Interviewer: What chemical problem does this site on the KTSC domain-containing protein from Labrys pose for a nanobody?

Designer: It combines an exposed strand edge, hydrophobic patches and charges of both signs. A binder has to satisfy backbone hydrogen bonds and cover nonpolar surface without burying a charge that has no partner.

Interviewer: The target sequence is: MSHPSNSESYVIEISGAAVGIVVREPQARRFAFHAASRRFSRFDGMTFVGPRDAERYLSGQVARRLHSLLEELVA

The starting nanobody is: QVQLVESGGGMVQPGGSLRLSCAASGFTLGSYDMSWVRRAPGKGPEWVSTIYRVGGSISYADSVKGRFTISRDNAKNTLYLQMNSLKPEDTALYYCARNTYTYDDFSRLHWGQGTQVTVSS

A model of the two together, with the target as the first chain:
């Protein structure tokens, strides 16, 4: 049974708000994302090389979503 | 000798309340951001709440907003989680965690031992 103190973990924040954590178990090579925000629940379980990679990907998804919504408004 | 020891877990009926405590030793709790994280059976860890050192601001996961309150007593070097309106899905092992910022500003978690909360009839 893995104890959390044996893993490497980080809080992920997007626009100043915590959206989840990434955790790398001692024997894993990548971090798994665990969402704490409903907006990001579809990304639950995705893996990343590190917390920066997770933050950049998730931030990019927010930006892509916003762009899509603005396109709908002007159509 | 950094230690985080959680206590106050137990069995409670739905709708009940519990207050968890986390006794910190080997460091000054007020000098760090502090978090609660939980792990439900068969699930991955879920961040619950953070209380920030600077400004004392507080963040909560969507699933616990309005029901849980994080707080700390720096004189006692202790972190708290008041849990109200408990639901079966709140059943989990609850960990206190110390946040440490890396040089590139990511908030790394250092976890405690955990205390079990069970919400069932």
């Amino acid at each position: 049974m893995s104890h959390p103190s044996n893993s490497e973990s980080y809080v992920i924040e997007i626009s100043g708000a915590a959206v989840g954590i990434v955790v790398r178990e001692p024997q894993a090579r990548r971090f798994a994302f665990h969402a704490a925000s409903r907006r990001f629940s579809r990304f639950d379980g995705m893996t990343f090389v590190g917390p920066r990679d997770a933050e950049r990907y998730l931030s990019g998804q927010v930006a892509r979503r916003l762009h899509s919504l603005l396109e709908e408004l002007v159509a | 000798q950094v230690q985080l020891v959680e206590s106050g877990g137990g069995m409670v009926q739905p709708g009940g309340s519990l207050r968890l405590s986390c006794a910190a030793s080997g460091f000054t709790l007020g000098s760090y951001d502090m978090s609660w994280v939980r792990r439900a059976p068969g699930k991955g860890p879920e961040w619950v709440s953070t209380i920030y050192r600077v400004g004392g601001s507080i963040s909560y996961a969507d699933s616990v907003k309005g029901r849980f309150t994080i707080s700390r007593d720096n004189a006692k070097n202790t972190l708290y989680l008041q849990m109200n309106s408990l639901k079966p899905e709140d059943t989990a092992l609850y960990y206190c965690a110390r946040n440490t910022y890396t040089y590139d500003d990511f908030s790394r978690l250092h976890w405690g031992q955990g205390t079990q909360v069970t919400v069932s009839s």

How do they meet?

Designer: The binder's CDR3 loop pairs with the target strand at S9 and V11 and reaches the helix carrying R52. Binder framework residues P45 and W47 cover a patch around target I21. Numbering runs sequentially along each chain, without an antibody scheme. All structures and outcomes here come from computation rather than measurement.

Interviewer: The first design makes the binder mutation Y101R. What happens?

Designer: Y101, in CDR3, has no lasting contact with the target. The mutation is predicted to be beneficial, and this design becomes the current lead. R101 forms a salt bridge with target E13, so the gain probably comes from giving an idle position a charged partner.

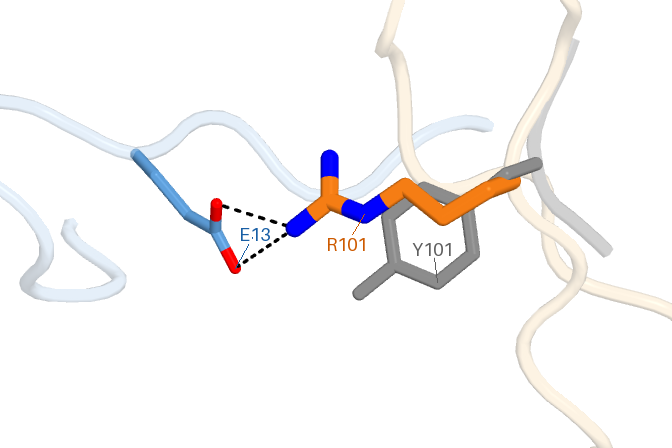
Y101R is shown with target E13, with the old side chain gray, the new one orange and the target residue blue. Throughout, dashed lines are the polar contacts of just the one model drawn; the discussion ignores those that don't recur across predictions.

Interviewer: What about R101K?

Designer: It replaces the arginine that pairs with target E13. The result is a predicted loss, so arginine stays. Lysine keeps the charge but makes no persistent contact, which suggests that arginine's longer reach and broad hydrogen-bonding tip matter.

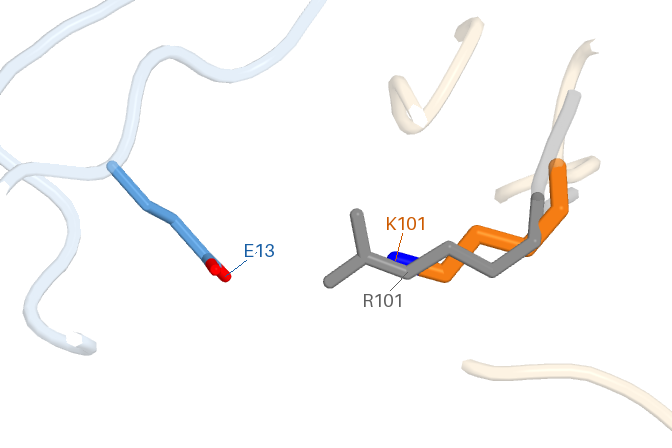
R101K is shown with target E13.

Interviewer: And R108T, further along CDR3?

Designer: R108 lies against target E8 and Y10. Threonine is expected to reduce affinity sharply. No reliable bound arrangement emerges, so I can only infer that a short, branched side chain fails to cover the surface that arginine does.

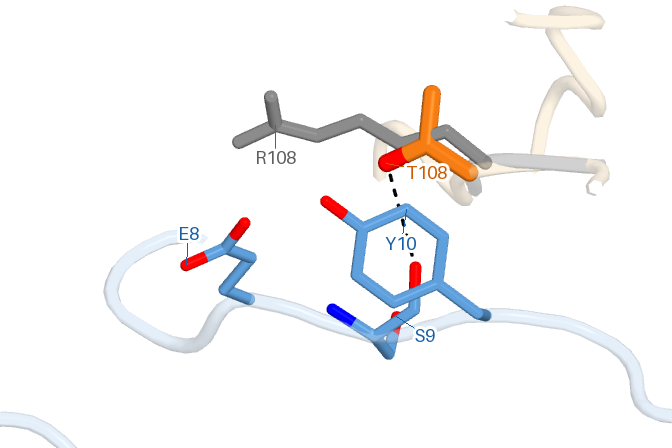
R108T is shown with target E8, S9 and Y10.

Interviewer: How does L109Y fare next door?

Designer: L109 makes a backbone hydrogen bond with target S9 and rests against S9 and V11. The modelled interface deteriorates badly, and the binder's placement becomes uncertain. A bulky aromatic ring may not fit where the two backbones come so close.

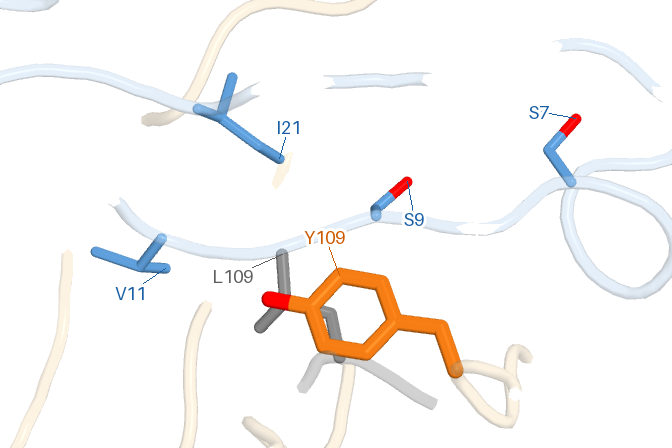
L109Y is shown with target S7, S9, V11 and I21.

Interviewer: What does F106R do?

Designer: F106, in CDR3, nestles between target Y10 on the strand and P51, R52 and E55 on the helix. Arginine is predicted to be strongly deleterious. It still touches Y10, P51 and R52 and forms a salt bridge with E55, but it also puts a positive charge beside R52. Repulsion and the cost of partly burying a charge probably outweigh the new pairing.

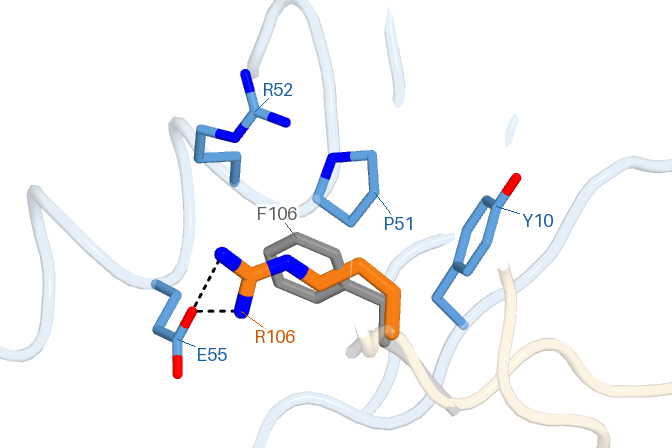
F106R is shown with target Y10, P51, R52 and E55.

Interviewer: What about T102Y in the same loop?

Designer: T102 only grazes target Y10. This design is far inferior by the score. Tyrosine also just grazes Y10, so the contacts don't explain the loss. The larger residue might disturb the loop's shape.

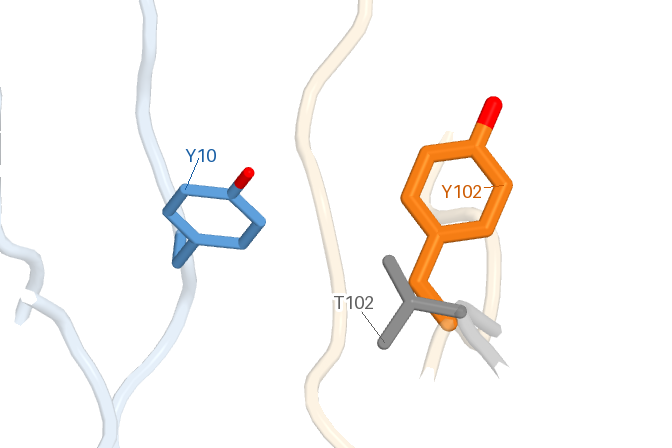
T102Y is shown with target Y10.

Interviewer: How does F106W compare with the current lead?

Designer: It enlarges the ring that sits among target Y10, P51, R52 and E55. A large loss is predicted, with no dependable model of the complex. Tryptophan is plausibly too wide and rigid for the space between strand and helix.

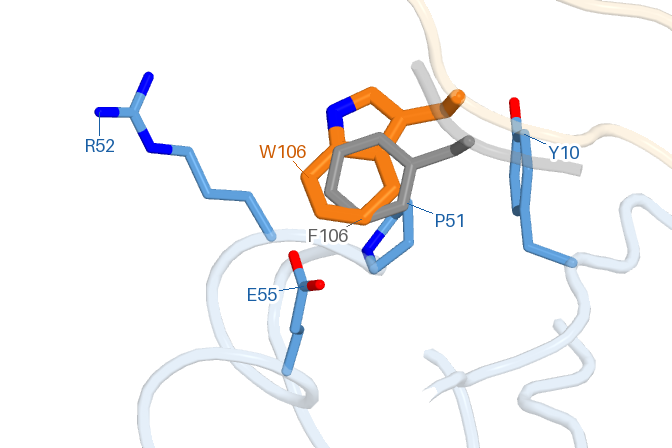
F106W is shown with target Y10, P51, R52 and E55.

Interviewer: Over in CDR2, what comes of S59L?

Designer: S59 makes glancing contact with target A18. Leucine is expected to reduce affinity. It brushes target G16, A17 and A18 without settling against them, so it may add hydrophobic surface that stays largely exposed.

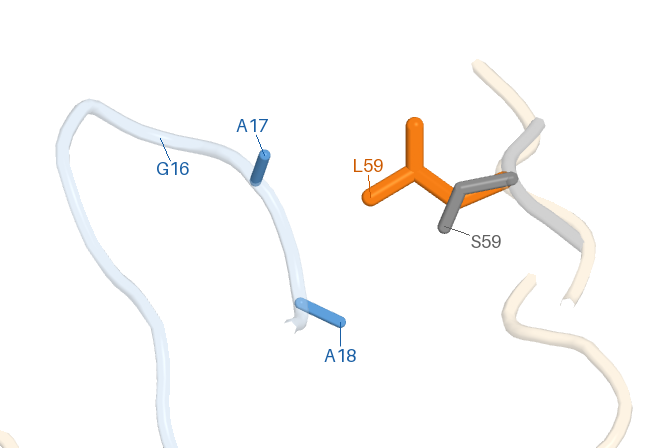
S59L is shown with target G16, A17 and A18.

Interviewer: And L109V?

Designer: This shortens the leucine that lies on target S9 and V11 and bonds to the S9 backbone. It is predicted to be highly deleterious, and the binding geometry is no longer trustworthy. Valine may fall short of the surface that leucine covers. Taken with the tyrosine result, that points to a need for leucine's particular size and shape.

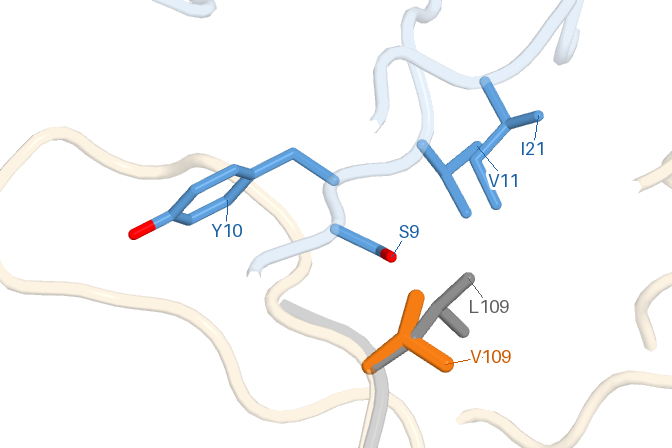
L109V is shown with target S9, Y10, V11 and I21.

Interviewer: What is the effect of D104L?

Designer: D104, in CDR3, forms a salt bridge with target R52. With leucine, the modelled interface deteriorates severely, and the binder has no convincing placement. Leucine is roughly similar in shape but uncharged, so losing the partner for R52 is a likely cause.

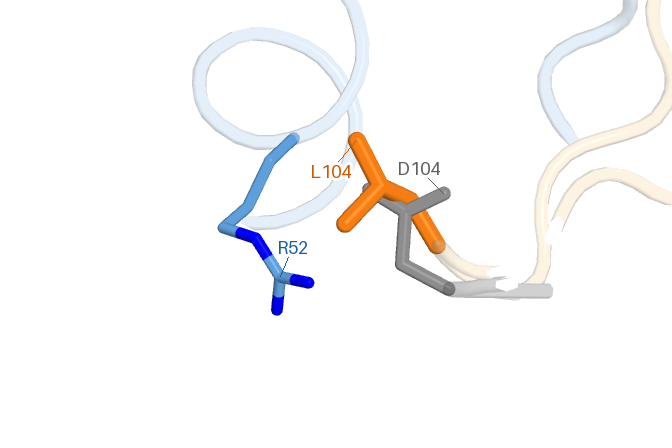
D104L is shown with target R52.

Interviewer: What about a polar residue there, D104Q?

Designer: The aspartate paired with target R52 now gives way to a longer, neutral amide. This too brings a large predicted loss and leaves the bound structure in doubt. Hydrogen-bonding ability alone seems insufficient, and the position probably needs the negative charge, aspartate's short geometry or both.

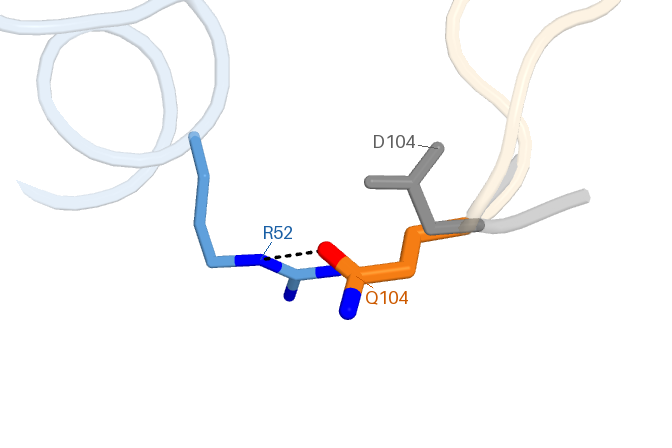
D104Q is shown with target R52.

Interviewer: How does N99L turn out?

Designer: N99, near the start of CDR3, lightly touches target V11. The mutation is predicted to be neutral and is not carried forward. Leucine does pack against V11, while binder R39 gains a hydrogen bond to the target S2 backbone and binder L109 gains contact with target Y10. However, binder R101 loses its salt bridge to target E13, and binder F106 loses contact with Y10. The gains and losses appear to cancel.

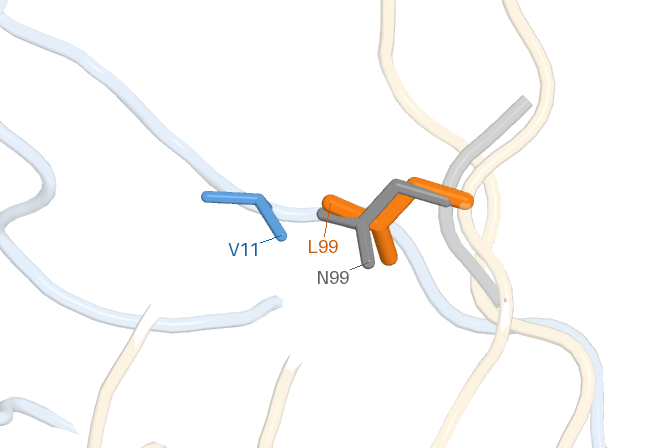
N99L is shown with target V11.

Interviewer: What happens with R101N?

Designer: In the current lead, R101 still pairs with target E13. Asparagine is expected to reduce affinity greatly, and the complex cannot be modelled with confidence. Being short and neutral, it presumably cannot replace the salt bridge. That may not be the whole reason, since the starting tyrosine lacks the bridge too.

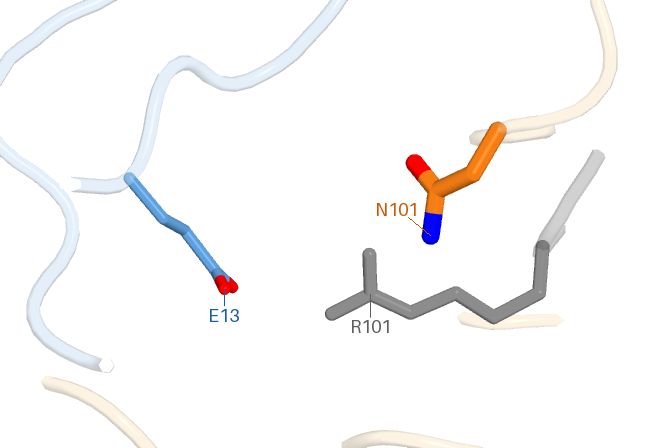
R101N is shown with target E13.

Interviewer: And R53Y, in the binder's CDR2?

Designer: R53 makes no sustained contact with the target. The tyrosine design is inferior by the score. Y53 makes none either, so direct contacts offer no explanation. An effect on loop conformation or overall charge is possible.

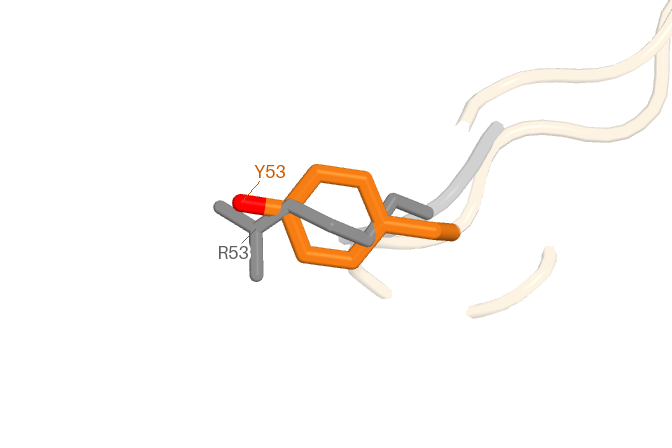
R53Y is shown with no target residue near enough to be drawn.

Interviewer: What does D105G do?

Designer: D105 sits between D104 and F106 in CDR3 and has no stable target contact of its own. Glycine gives a predicted gain, so it joins R101 in the current lead. G105 has no stable contact either, which leaves the reason open. Glycine may let the loop turn more easily, or it may help to remove a negative charge facing a site with several glutamates.

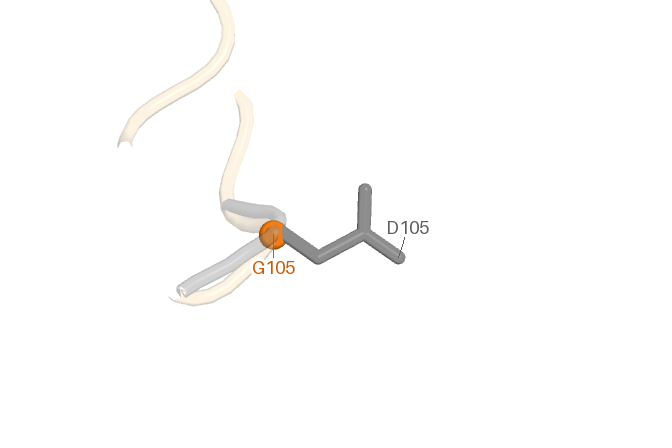
D105G is shown with no target residue near enough to be drawn.

Interviewer: On that background, what about F106M?

Designer: It replaces the ring lodged among target Y10, P51, R52 and E55. Methionine is expected to enhance affinity, and this design becomes the current lead. M106 keeps the same neighbours, and binder D104 gains a backbone hydrogen bond to target R52. A flexible, uncharged chain may fit the space while letting the loop settle closer to the helix.

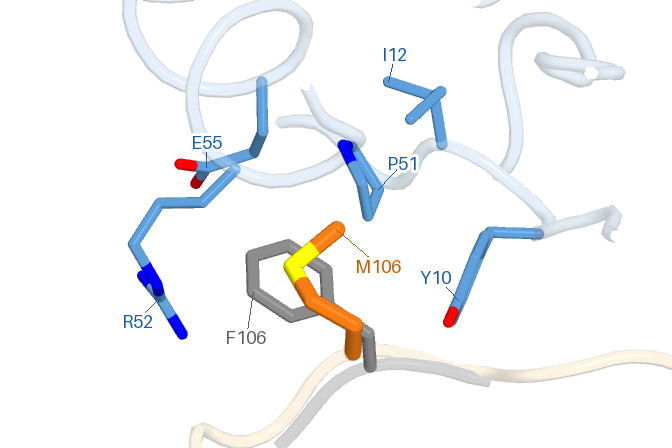
F106M is shown with target Y10, I12, P51, R52 and E55.

Interviewer: How does M106V compare?

Designer: M106 reaches target Y10, P51, R52 and E55. Valine is predicted to be strongly deleterious. It keeps contact with Y10, P51 and R52 but misses E55, and binder D104 loses its salt bridge with R52. A short, branched residue probably underfills the space and shifts the neighbouring part of the loop.

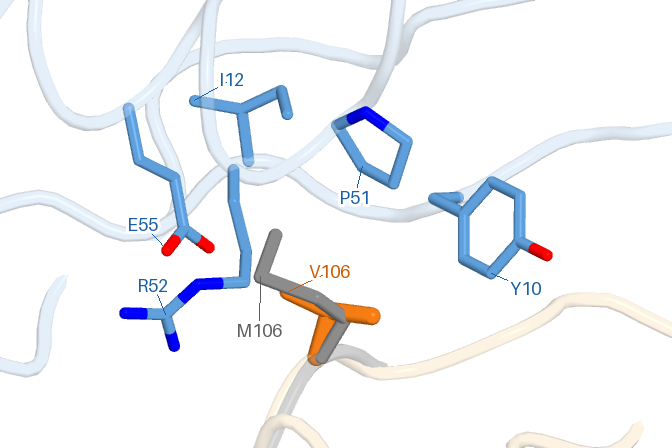
M106V is shown with target Y10, I12, P51, R52 and E55.

Interviewer: And M106I?

Designer: The comparison is again with methionine, touching target Y10, P51, R52 and E55. Isoleucine brings a predicted loss, though a smaller one than valine, and methionine stays. I106 also misses E55 while keeping the other neighbours, but the salt bridge from binder D104 survives. Its extra carbon may restore some of the fit, though not methionine's reach.

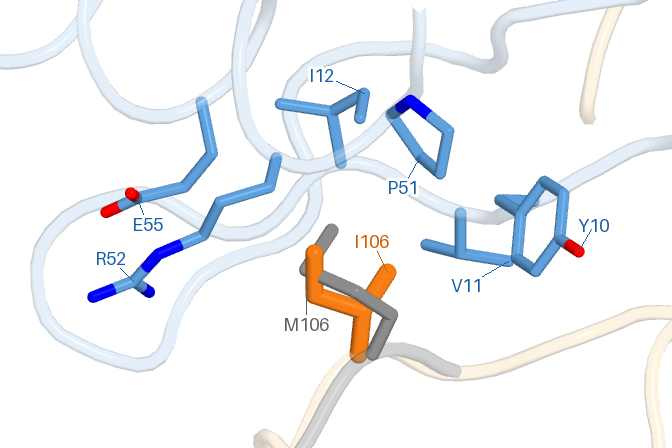
M106I is shown with target Y10, V11, I12, P51, R52 and E55.

Interviewer: Which design is best overall?

Designer: The one carrying Y101R, D105G and F106M. It is far superior to the start by the score, and its interface is predicted with confidence. Its sequence is: QVQLVESGGGMVQPGGSLRLSCAASGFTLGSYDMSWVRRAPGKGPEWVSTIYRVGGSISYADSVKGRFTISRDNAKNTLYLQMNSLKPEDTALYYCARNTRTYDGMSRLHWGQGTQVTVSS

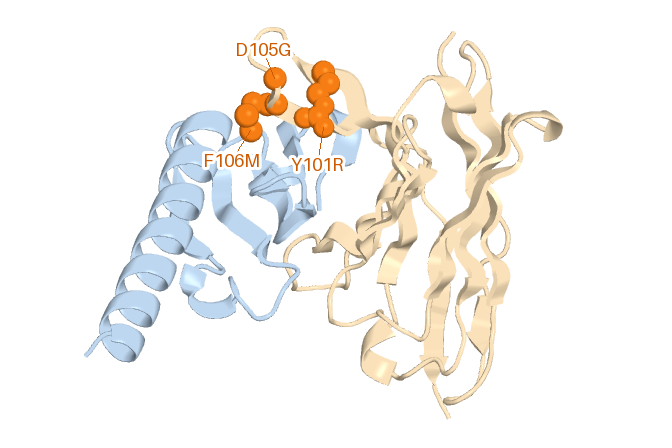
The final complex is shown with the target pale blue, the binder pale orange and the side chains that differ from the start as orange spheres.

Interviewer: So what does this target want from a binder?

Designer: The predictions favor a CDR3 that pairs with the target's strand, with the backbones of binder S107 and L109 bonding to target V11 and S9. Along that stretch they prefer leucine at binder position 109, and arginine at 108 to lie across target E8 and Y10. They also favor well-placed opposite charges, with binder R101 meeting target E13 and binder D104 meeting target R52. Binder position 106 does best with a long, flexible, nonpolar side chain spanning target Y10 to E55, and glycine is preferred to aspartate at 105.

The rest of the modelled interface is not varied in these designs. Binder P45 and W47 cover the patch around target I21, and binder Y95 and W111 rest on target P4. Binder R39, Y52 and D62 make polar contacts with target E25, E13 and the loop around A36, respectively.

The predictions argue against a positive charge, an oversized ring or branching next to the backbone at binder position 106. They also disfavor neutralizing D104, shortening R101 or R108, and resizing L109. Extra bulk at lightly touching positions such as 59, 99 and 102 brings no computed benefit, and a new contact has to be weighed against whatever it displaces.